Questions and answers on a nanobody against a polymerase beta nucleotidyltransferase domain

What is the target? A polymerase beta nucleotidyltransferase domain-containing protein from Candidatus Shapirobacteria, possibly one domain of it: MKKIYKNIALKYASILNKNGINVDALYLFGSRIKGTNDKYSDLDTCIVSKSFGEDRVKNSADLYFYTKNASPLIEPHPFSLTDFKDKSNDFAQEIQKTGVRII

What is the starting binder? A nanobody of 121 residues, and the first template: QVQLQESGGGLVQAGGSLRLSCAASRSLSSRSIMNWYRQPPGMQRELVATITDDDRTMYADSVKGRFTISRDRARNTVYLQMNSLKPEDTGVYYCNAIEFYRSPPGRSKYWGQGTQVTVSS

In silico complex, binder last:
């Protein structure tokens, strides 16, 4: 994994924490992590937070708003603690299996 | 799958007002976000305002108190009311929609073609 992706992720987490979104875990995943990306690919970023309730749209809106201060590459994916731990959640399981945990 | 059409742009004097509209070709899912972005001349596209499917709103600091985002669900249309316009508000304004899926988690993004706003001094 390229060092620049880790630096972008850490900057994003810092911004989120300062703005009331506790970052309990951060995973990078997707094509940039698998090495199948092109120069236009997003940096898929999973944010696990106890601050996230069941309203996934609100969670997404909050995450998208703060990307402007970190990197236009970031494609955020919010998960509550409950949703991320749910073994029937295929997306959460894939992220844990194939992603790189930064935080 | 969703086409977005912006309208309402134009030339206006500083201190004036404009109302932008963004009409969607169909109703968006209950799990959607509508955004207004702008691209000033020679600069990066920047987020201006966002509205969630349950009408919560967020604004960039540069437009708070002057701009209001709103929605008409019957017309599948989102509005940006722009008051007290300044020359620095000049740019192309883009409508953006994000539909979210729960199972499996994912999303689709749609962009309009943009509408020019020019604020003269």
């Amino acid at each position: 994994m390229k060092k620049i992706y880790k630096n972008i992720a850490l900057k994003y987490a810092s911004i989120l924490n300062k703005n009331g979104i506790n970052v309990d875990a951060l995973y990078l995943f997707g094509s940039r992590i698998k090495g199948t990306n092109d120069k236009y690919s997003d940096l898929d970023t999973c944010i696990v937070s106890k601050s996230f309730g069941e309203d996934r749209v609100k969670n997404s809106a909050d995450l998208y708003f703060y990307t402007k201060n970190a990197s236009p590459l970031i494609e955020p994916h919010p998960f509550s603690l409950t949703d991320f731990k749910d073994k029937s959640n295929d997306f959460a399981q894939e992220i844990q299996k194939t992603g790189v945990r930064i935080i | 799958q969703v086409q977005l059409q912006e309208s309402g742009g134009g030339l206006v004097q500083a201190g004036g007002s404009l109302r932008l509209s963004c009409a969607a070709s169909r109703s968006l899912s209950s799990r959607s976000i509508m955004n207004w972005y702008r691209q000033p001349p020679g600069m990066q596209r920047e987020l201006v305002a966002t509205i969630t499917d349950d009408d919560r709103t967020m604004y960039a600091d540069s437009v708070k108190g002057r701009f209001t985002i709103s929605r008409d669900r019957a017309r599948n249309t989102v509005y940006l009311q722009m008051n007290s316009l300044k020359p620095e508000d000049t740019g192309v304004y883009y409508c953006n929609a994000i539909e979210f899926y729960r199972s499996p988690p994912g999303r689709s993004k749609y962009w309009g073609q943009g509408t020019q706003v020019t604020v003269s001094s």

Where does the binder sit? It covers target helix residues from Arg56 to Phe65, plus Phe91, the strand residues Glu75, Pro76 and His77, and the loop residue Asp55. This surface mixes charge (Asp55, Arg56, Lys58, Asp62, Glu75) with greasy or aromatic patches (Val57, Ala61, Tyr64, Phe65). The binder meets it with all three CDR loops and framework Leu47. Both chains are numbered sequentially.

How far can the answers be trusted? Structures and binding effects alike are computed, not measured; they are plausible, but remain predictions. Each design is compared with the template, the best design so far, which is replaced only when a design is predicted to beat it.

Does Arg102 to Val weaken the interaction between the binder and the target? Arg102, in CDR3, lies near the target's Arg56, so two positive charges face each other.
Prediction: No, the interaction is essentially unaffected, and the template stays. Val102 makes only slight contact with the target's Arg56. Removing the repulsion may be offset by losing what little contact the longer side chain had.

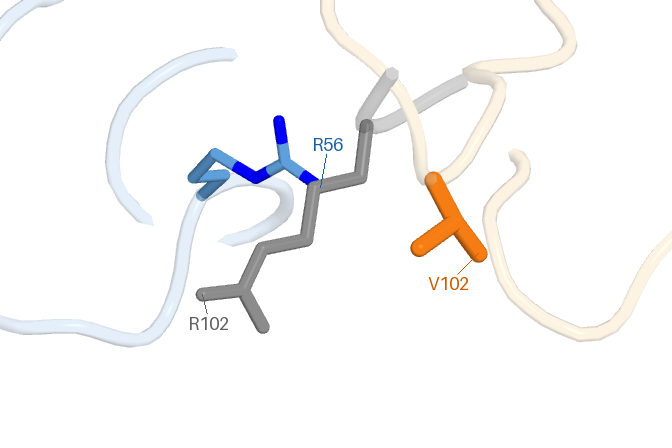
Close-up of Arg102 to Val beside the target's Arg56, with the old side chain in gray, the new one in orange and target residues in blue. Here and below, any dashes link polar atoms that lie close in one sampled model; the text goes by what most predictions agree on, which may be fewer bonds.

Tell me if Asp53 to Asn together with Arg107 to Glu compromises binding. Asp53, in CDR2, touches the target's Val57 but sits near the like-charged Asp55. Arg107, in CDR3, forms a salt bridge with the target's Glu75, hydrogen bonds to Tyr64, His77 and the backbone of Pro76, and lies against Tyr64 and Glu75.
Prediction: Yes, binding is compromised, and the template stays. The model no longer places either new residue reliably. Glu107 would bring a negative charge towards the target's Glu75, a likely problem, but the pair does not separate the two effects.

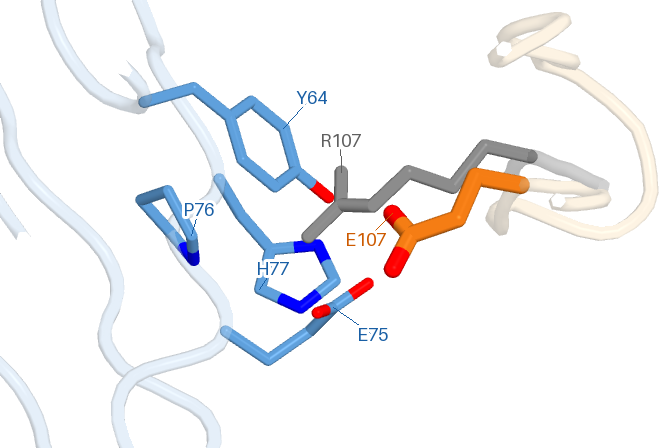
Close-up of Arg107 to Glu, laid onto the earlier design's pose, with the target's Tyr64, Glu75, Pro76 and His77.

Kindly let me know what you would expect Arg56 to Ser to do to the strength of binding, if anything. The binder's Arg56, in CDR2, forms a salt bridge with the target's Asp55 but also lies against Lys58, another positive charge.
Prediction: Probably strengthen it, by a large margin; this design becomes the template. Ser56 has no steady contact with the target, while the binder's Met58 now also meets Ala61. Relief from the repulsion with Lys58 may outweigh the lost salt bridge.

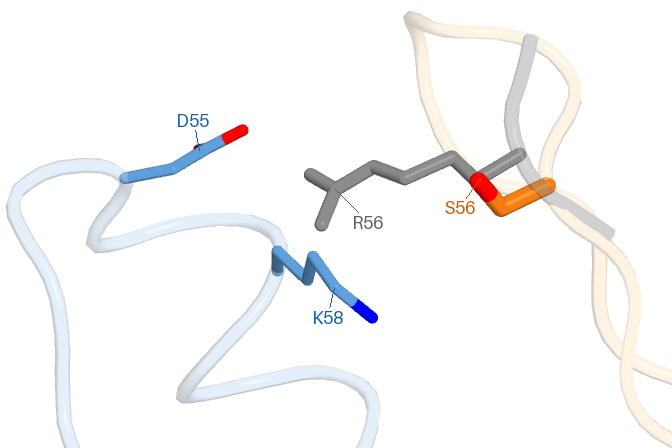
Close-up of the binder's Arg56 to Ser, with the target's Asp55 and Lys58.

Does Phe100 to Glu weaken the interaction between the binder and the target? Phe100, in CDR3, rests against the target's Val57 and Ser60.
Prediction: Yes, it weakens the interaction, and the template stays. Glu100 hydrogen bonds to the target's Ser60, but Arg107 loses its hydrogen bond to His77. One polar contact probably does not repay the loss of a large aromatic surface.

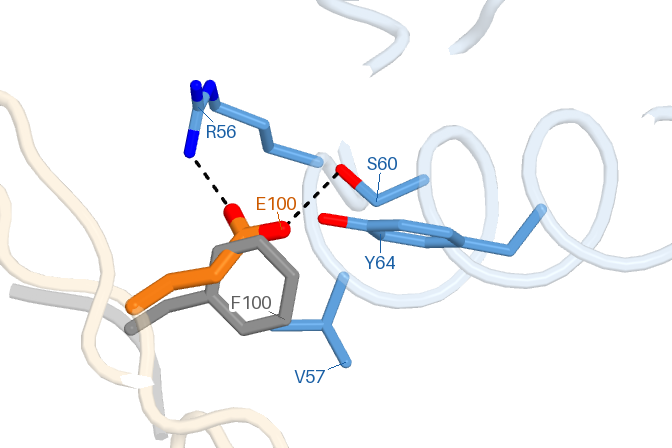
Close-up of Phe100 to Glu, with the target's Arg56, Val57, Ser60 and Tyr64.

Tell me if Ser32 to Gly together with Arg107 to Gln compromises binding. Ser32, in CDR1, only grazes the target's Val57. Arg107 holds Glu75 by a salt bridge and hydrogen bonds to Tyr64, His77 and the backbone of Pro76.
Prediction: Yes, binding is badly compromised, and the template stays. Neither new residue is placed dependably. Gln107 is polar but uncharged, so it cannot form the salt bridge; that may matter, though the pair leaves the share of each substitution open.

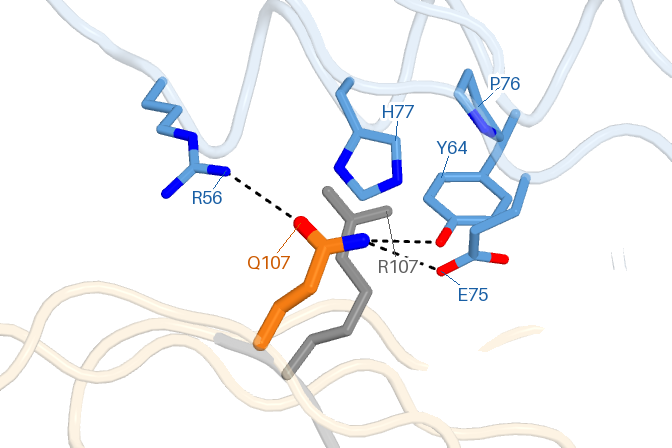
Close-up of Arg107 to Gln, with the target's Arg56, Tyr64, Glu75, Pro76 and His77.

Kindly let me know what you would expect Arg107 to Gly to do to the strength of binding, if anything. This substitution acts alone on the same CDR3 arginine, with its salt bridge to the target's Glu75 and its hydrogen bonds to Tyr64, His77 and the backbone of Pro76.
Prediction: Probably weaken it, and greatly; the template stays. The position of Gly107 is uncertain in the model. Glycine has no side chain to replace any of those contacts, which is the likely reason.

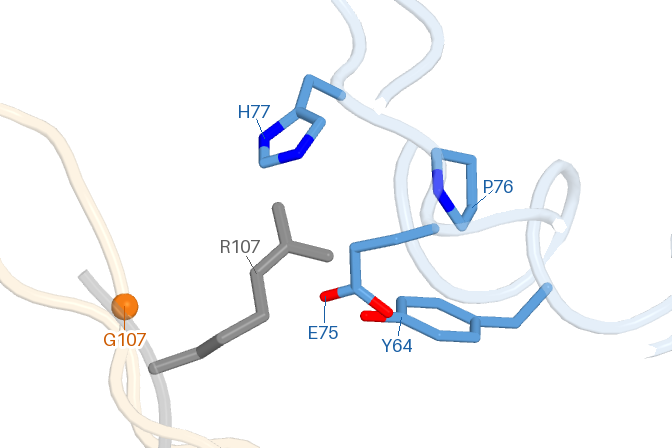
Close-up of Arg107 to Gly, with the target's Tyr64, Glu75, Pro76 and His77.

Does Ile33 to Leu together with Ile98 to Val weaken the interaction between the binder and the target? Ile33, in CDR1, nestles against the target's Val57, Ser60 and Ala61, and Ile98, in CDR3, lies against Tyr64.
Prediction: Yes, it weakens the interaction severely, and the template stays. Neither replacement settles into a dependable position. Both remain greasy, so lost hydrophobicity is a poor explanation; a change in shape or size may matter, and the pair does not show which substitution does the harm.

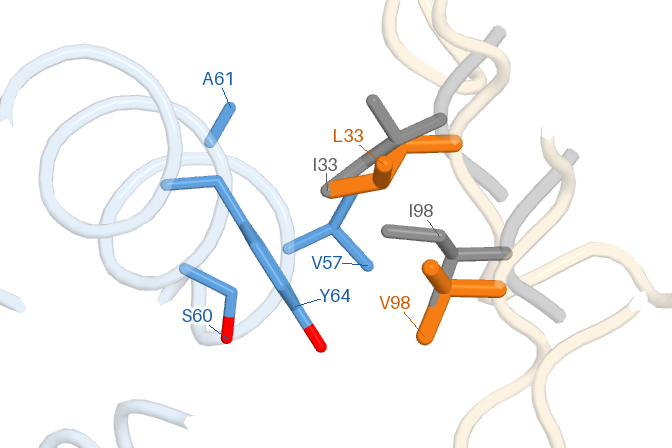
Close-up of Ile33 to Leu and Ile98 to Val, with the target's Val57, Ser60, Ala61 and Tyr64.

Tell me if Arg107 to Thr compromises binding. The arginine still has its salt bridge to the target's Glu75 and its hydrogen bonds to Tyr64, His77 and the backbone of Pro76.
Prediction: Yes, binding is badly compromised, and the template stays. Thr107 only brushes Glu75. The binder's Arg31 gains a salt bridge with the target's Asp55, but this does not rescue the design. Threonine is probably too short, and it lacks the positive charge.

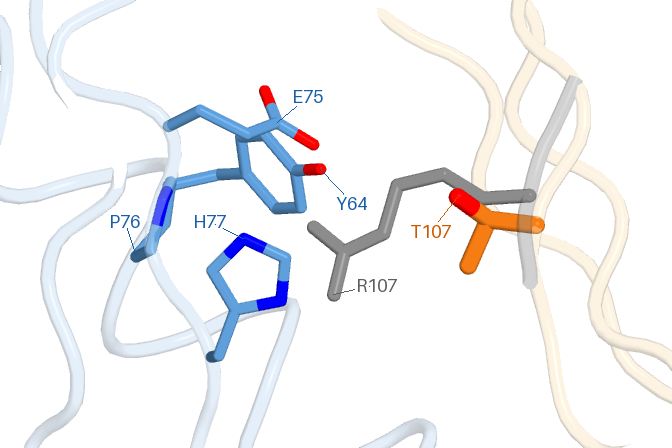
Close-up of Arg107 to Thr, with the target's Tyr64, Glu75, Pro76 and His77.

Kindly let me know what you would expect Ser32 to Arg to do to the strength of binding, if anything. Ser32, in CDR1, makes only marginal contact with the target's Val57.
Prediction: Probably nothing, so the template stays. Arg32 also has only marginal contact with Val57, although the backbone of the binder's Gly106 gains a hydrogen bond to the target's Arg56. The side chain at position 32 seems to lie too far out to matter much.

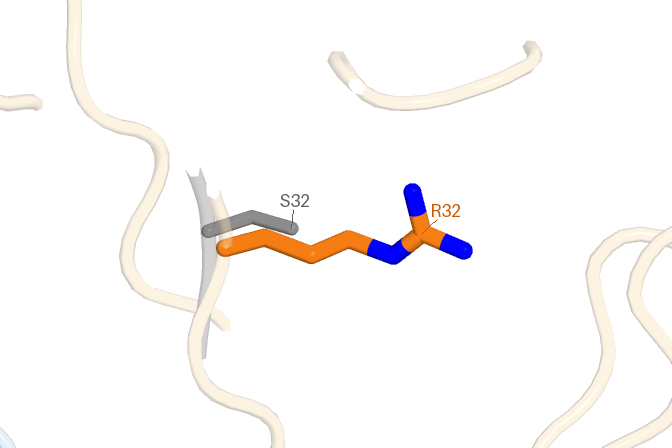
Close-up of Ser32 to Arg, with no target residue close enough to be drawn.

Does Asp54 to Thr weaken the interaction between the binder and the target? Asp54, in CDR2, sits close to the target's Asp55, negative against negative.
Prediction: No, the interaction tightens, and this design becomes the template. Thr54 hydrogen bonds to Asp55. Elsewhere, the binder's Ser56 now meets Lys58, Met58 meets Asp62, and Lys109 lies against Tyr64. Replacing repulsion with a neutral, polar partner is the likely gain.

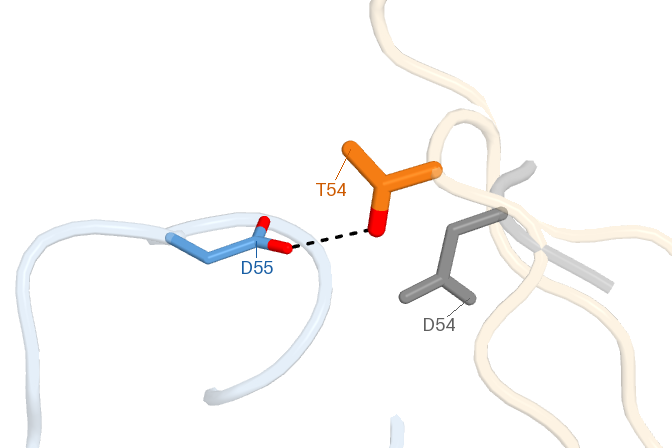
Close-up of Asp54 to Thr, with the target's Asp55.

Tell me if Lys109 to Met compromises binding. Lys109, in CDR3, lies along the target's Tyr64 and forms a salt bridge with Glu75.
Prediction: Yes, binding is badly compromised, and the template stays. Met109 keeps the contact with Tyr64 but not the salt bridge, and Arg107 loses its hydrogen bond to His77. Methionine is long enough to cover the tyrosine but has no charge to offer Glu75, the probable cause.

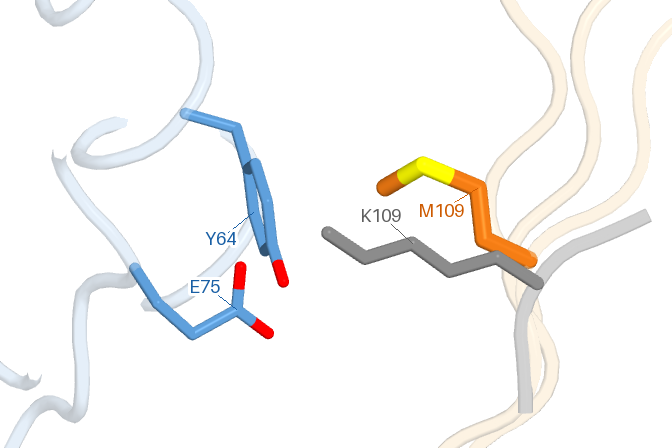
Close-up of Lys109 to Met, with the target's Tyr64 and Glu75.

Kindly let me know what you would expect Arg31 to Glu together with Asp53 to Ser to do to the strength of binding, if anything. Arg31, in CDR1, lies against the target's Val57. Asp53, in CDR2, also touches Val57, but with its negative charge near Asp55.
Prediction: Probably strengthen it, and this design becomes the template. Glu31 still covers Val57, while Ser53 makes only light contact there. The binder's Thr52 now reaches Val57, and Thr54 lies against Asp55. Losing the negative charge at position 53 may help, but the two substitutions are not separated.

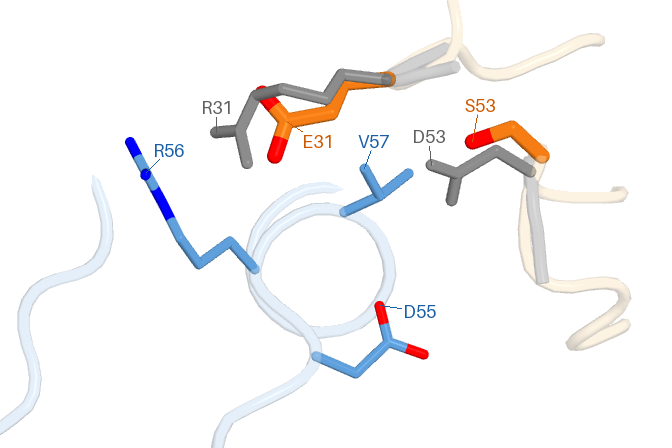
Close-up of Arg31 to Glu and Asp53 to Ser, with the target's Asp55, Arg56 and Val57.

Does Glu31 to Tyr weaken the interaction between the binder and the target? Glu31 lies against the target's Val57, as Arg31 did before it.
Prediction: Yes, it weakens the interaction severely, and the template stays. Tyr31 has no dependable position in the model. The contacts do not explain why; a bulky aromatic ring may simply suit this spot less well than a flexible, charged chain.

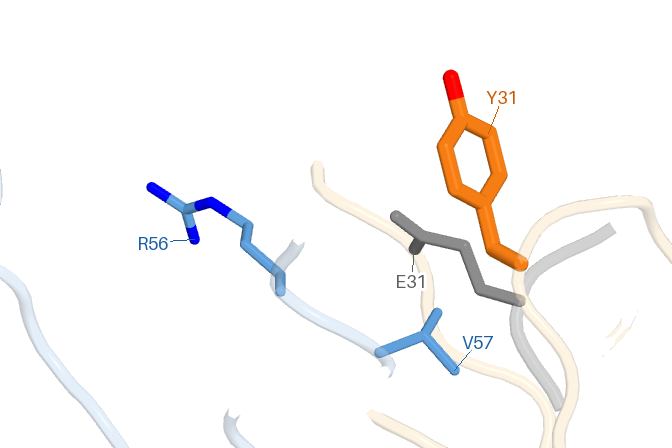
Close-up of Glu31 to Tyr, with the target's Arg56 and Val57.

Tell me if Arg107 to Phe compromises binding. In this template, Arg107 pairs with the target's Glu75, hydrogen bonds to Tyr64, His77 and the backbone of Pro76, and rests against Tyr64 and Glu75.
Prediction: Yes, binding is badly compromised, and the template stays. Phe107 does lie against Glu75 and His77, but the binder's Thr54 loses its contacts with Asp55. Size alone appears insufficient here: phenylalanine brings no charge for Glu75.

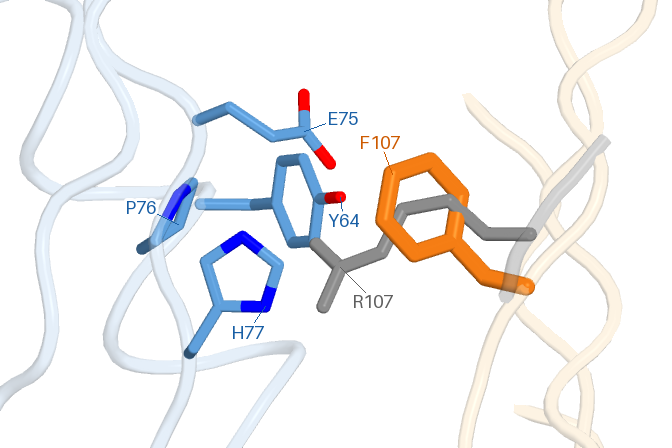
Close-up of Arg107 to Phe, with the target's Tyr64, Glu75, Pro76 and His77.

Kindly let me know what you would expect Arg107 to Asn together with Lys109 to His to do to the strength of binding, if anything. Both CDR3 residues form salt bridges with the target's Glu75 and lie against Tyr64; Arg107 also hydrogen bonds to Tyr64, His77 and the backbone of Pro76.
Prediction: Probably weaken it, and greatly; the template stays. Asn107 hydrogen bonds to Tyr64 and Glu75, and His109 hydrogen bonds to Glu75 while still touching Tyr64. Hydrogen bonds seem a poor substitute for the two salt bridges, though the substitutions are not separated.

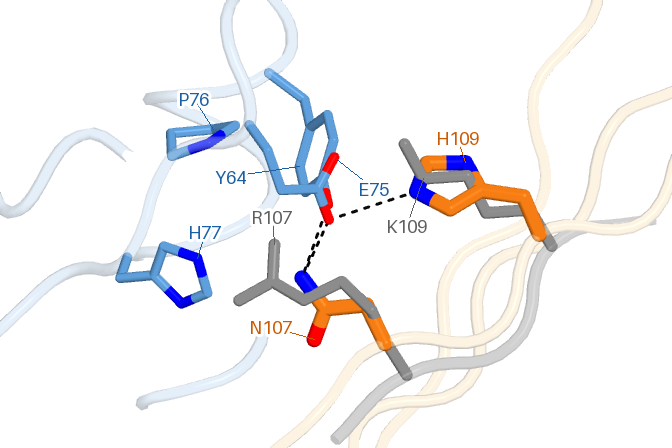
Close-up of Arg107 to Asn and Lys109 to His, with the target's Tyr64, Glu75, Pro76 and His77.

Does Ile98 to Asp together with Arg102 to Ser weaken the interaction between the binder and the target? Ile98 lies against the target's Tyr64, and Arg102 against Arg56 despite the like charge.
Prediction: Yes, it weakens the interaction severely, and the template stays. Neither new residue is placed reliably. Putting a charged aspartate where a greasy side chain met an aromatic ring is a likely fault, but the share of Arg102 to Ser is unknown.

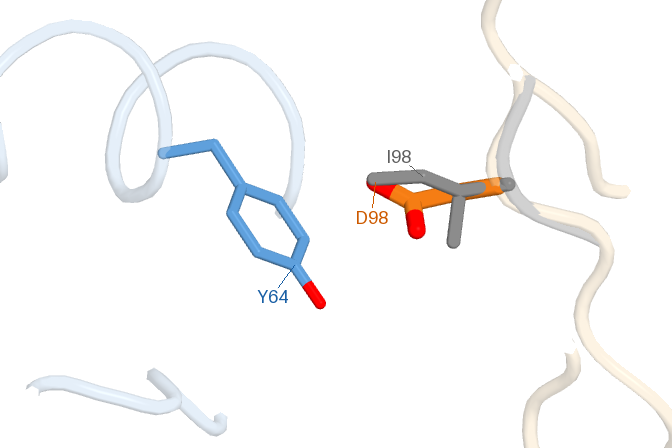
Close-up of Ile98 to Asp, laid onto the earlier design's pose, with the target's Tyr64.

Which design is predicted to be best overall? The one carrying Arg31 to Glu, Asp53 to Ser, Asp54 to Thr and Arg56 to Ser, which is predicted to be far better than the start: QVQLQESGGGLVQAGGSLRLSCAASRSLSSESIMNWYRQPPGMQRELVATITSTDSTMYADSVKGRFTISRDRARNTVYLQMNSLKPEDTGVYYCNAIEFYRSPPGRSKYWGQGTQVTVSS

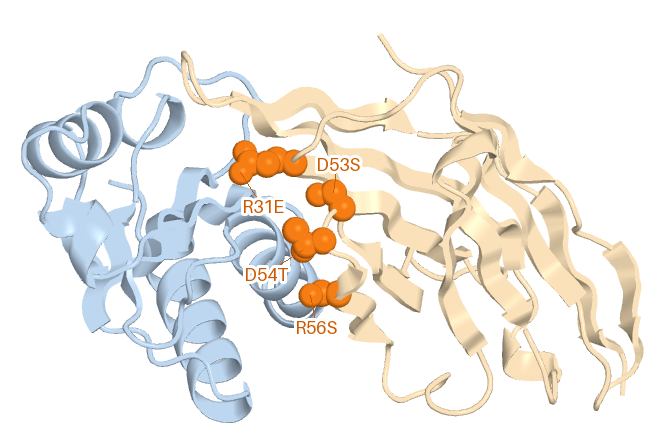
The whole final complex, with the target in pale blue, the binder in pale orange, and the side chains that differ from the start as orange spheres.

What does this target want from a binder? The predictions favor a positive anchor in CDR3 facing the target's Glu75. Arg107 is the clearest case: Gly, Thr and Phe each fail there alone, and Glu, Gln and Asn fail in pairs. Lys109 also appears to need its charge, since Met keeps the contact with Tyr64 and still loses badly.

What should surround that anchor? Greasy side chains: Phe100 at the target's Ser60 and Tyr64, where Glu does worse, and probably Ile33 at Ser60 and Ala61 and Ile98 at Tyr64, though these two were changed only in pairs. Leu47 and Met58 cover Phe65, but neither was varied.

What suits CDR2? Small, uncharged polar residues near the target's Asp55 and Lys58. Thr54 and Ser56 are each supported by a substitution made alone; Ser53 is supported only alongside Glu31.

What is best avoided? The predictions speak against negative charge beside Asp55, a positive residue at position 56 near Lys58, and tyrosine at position 31. Positions 32 and 102 look more tolerant: Ser32 to Arg and Arg102 to Val each change little alone.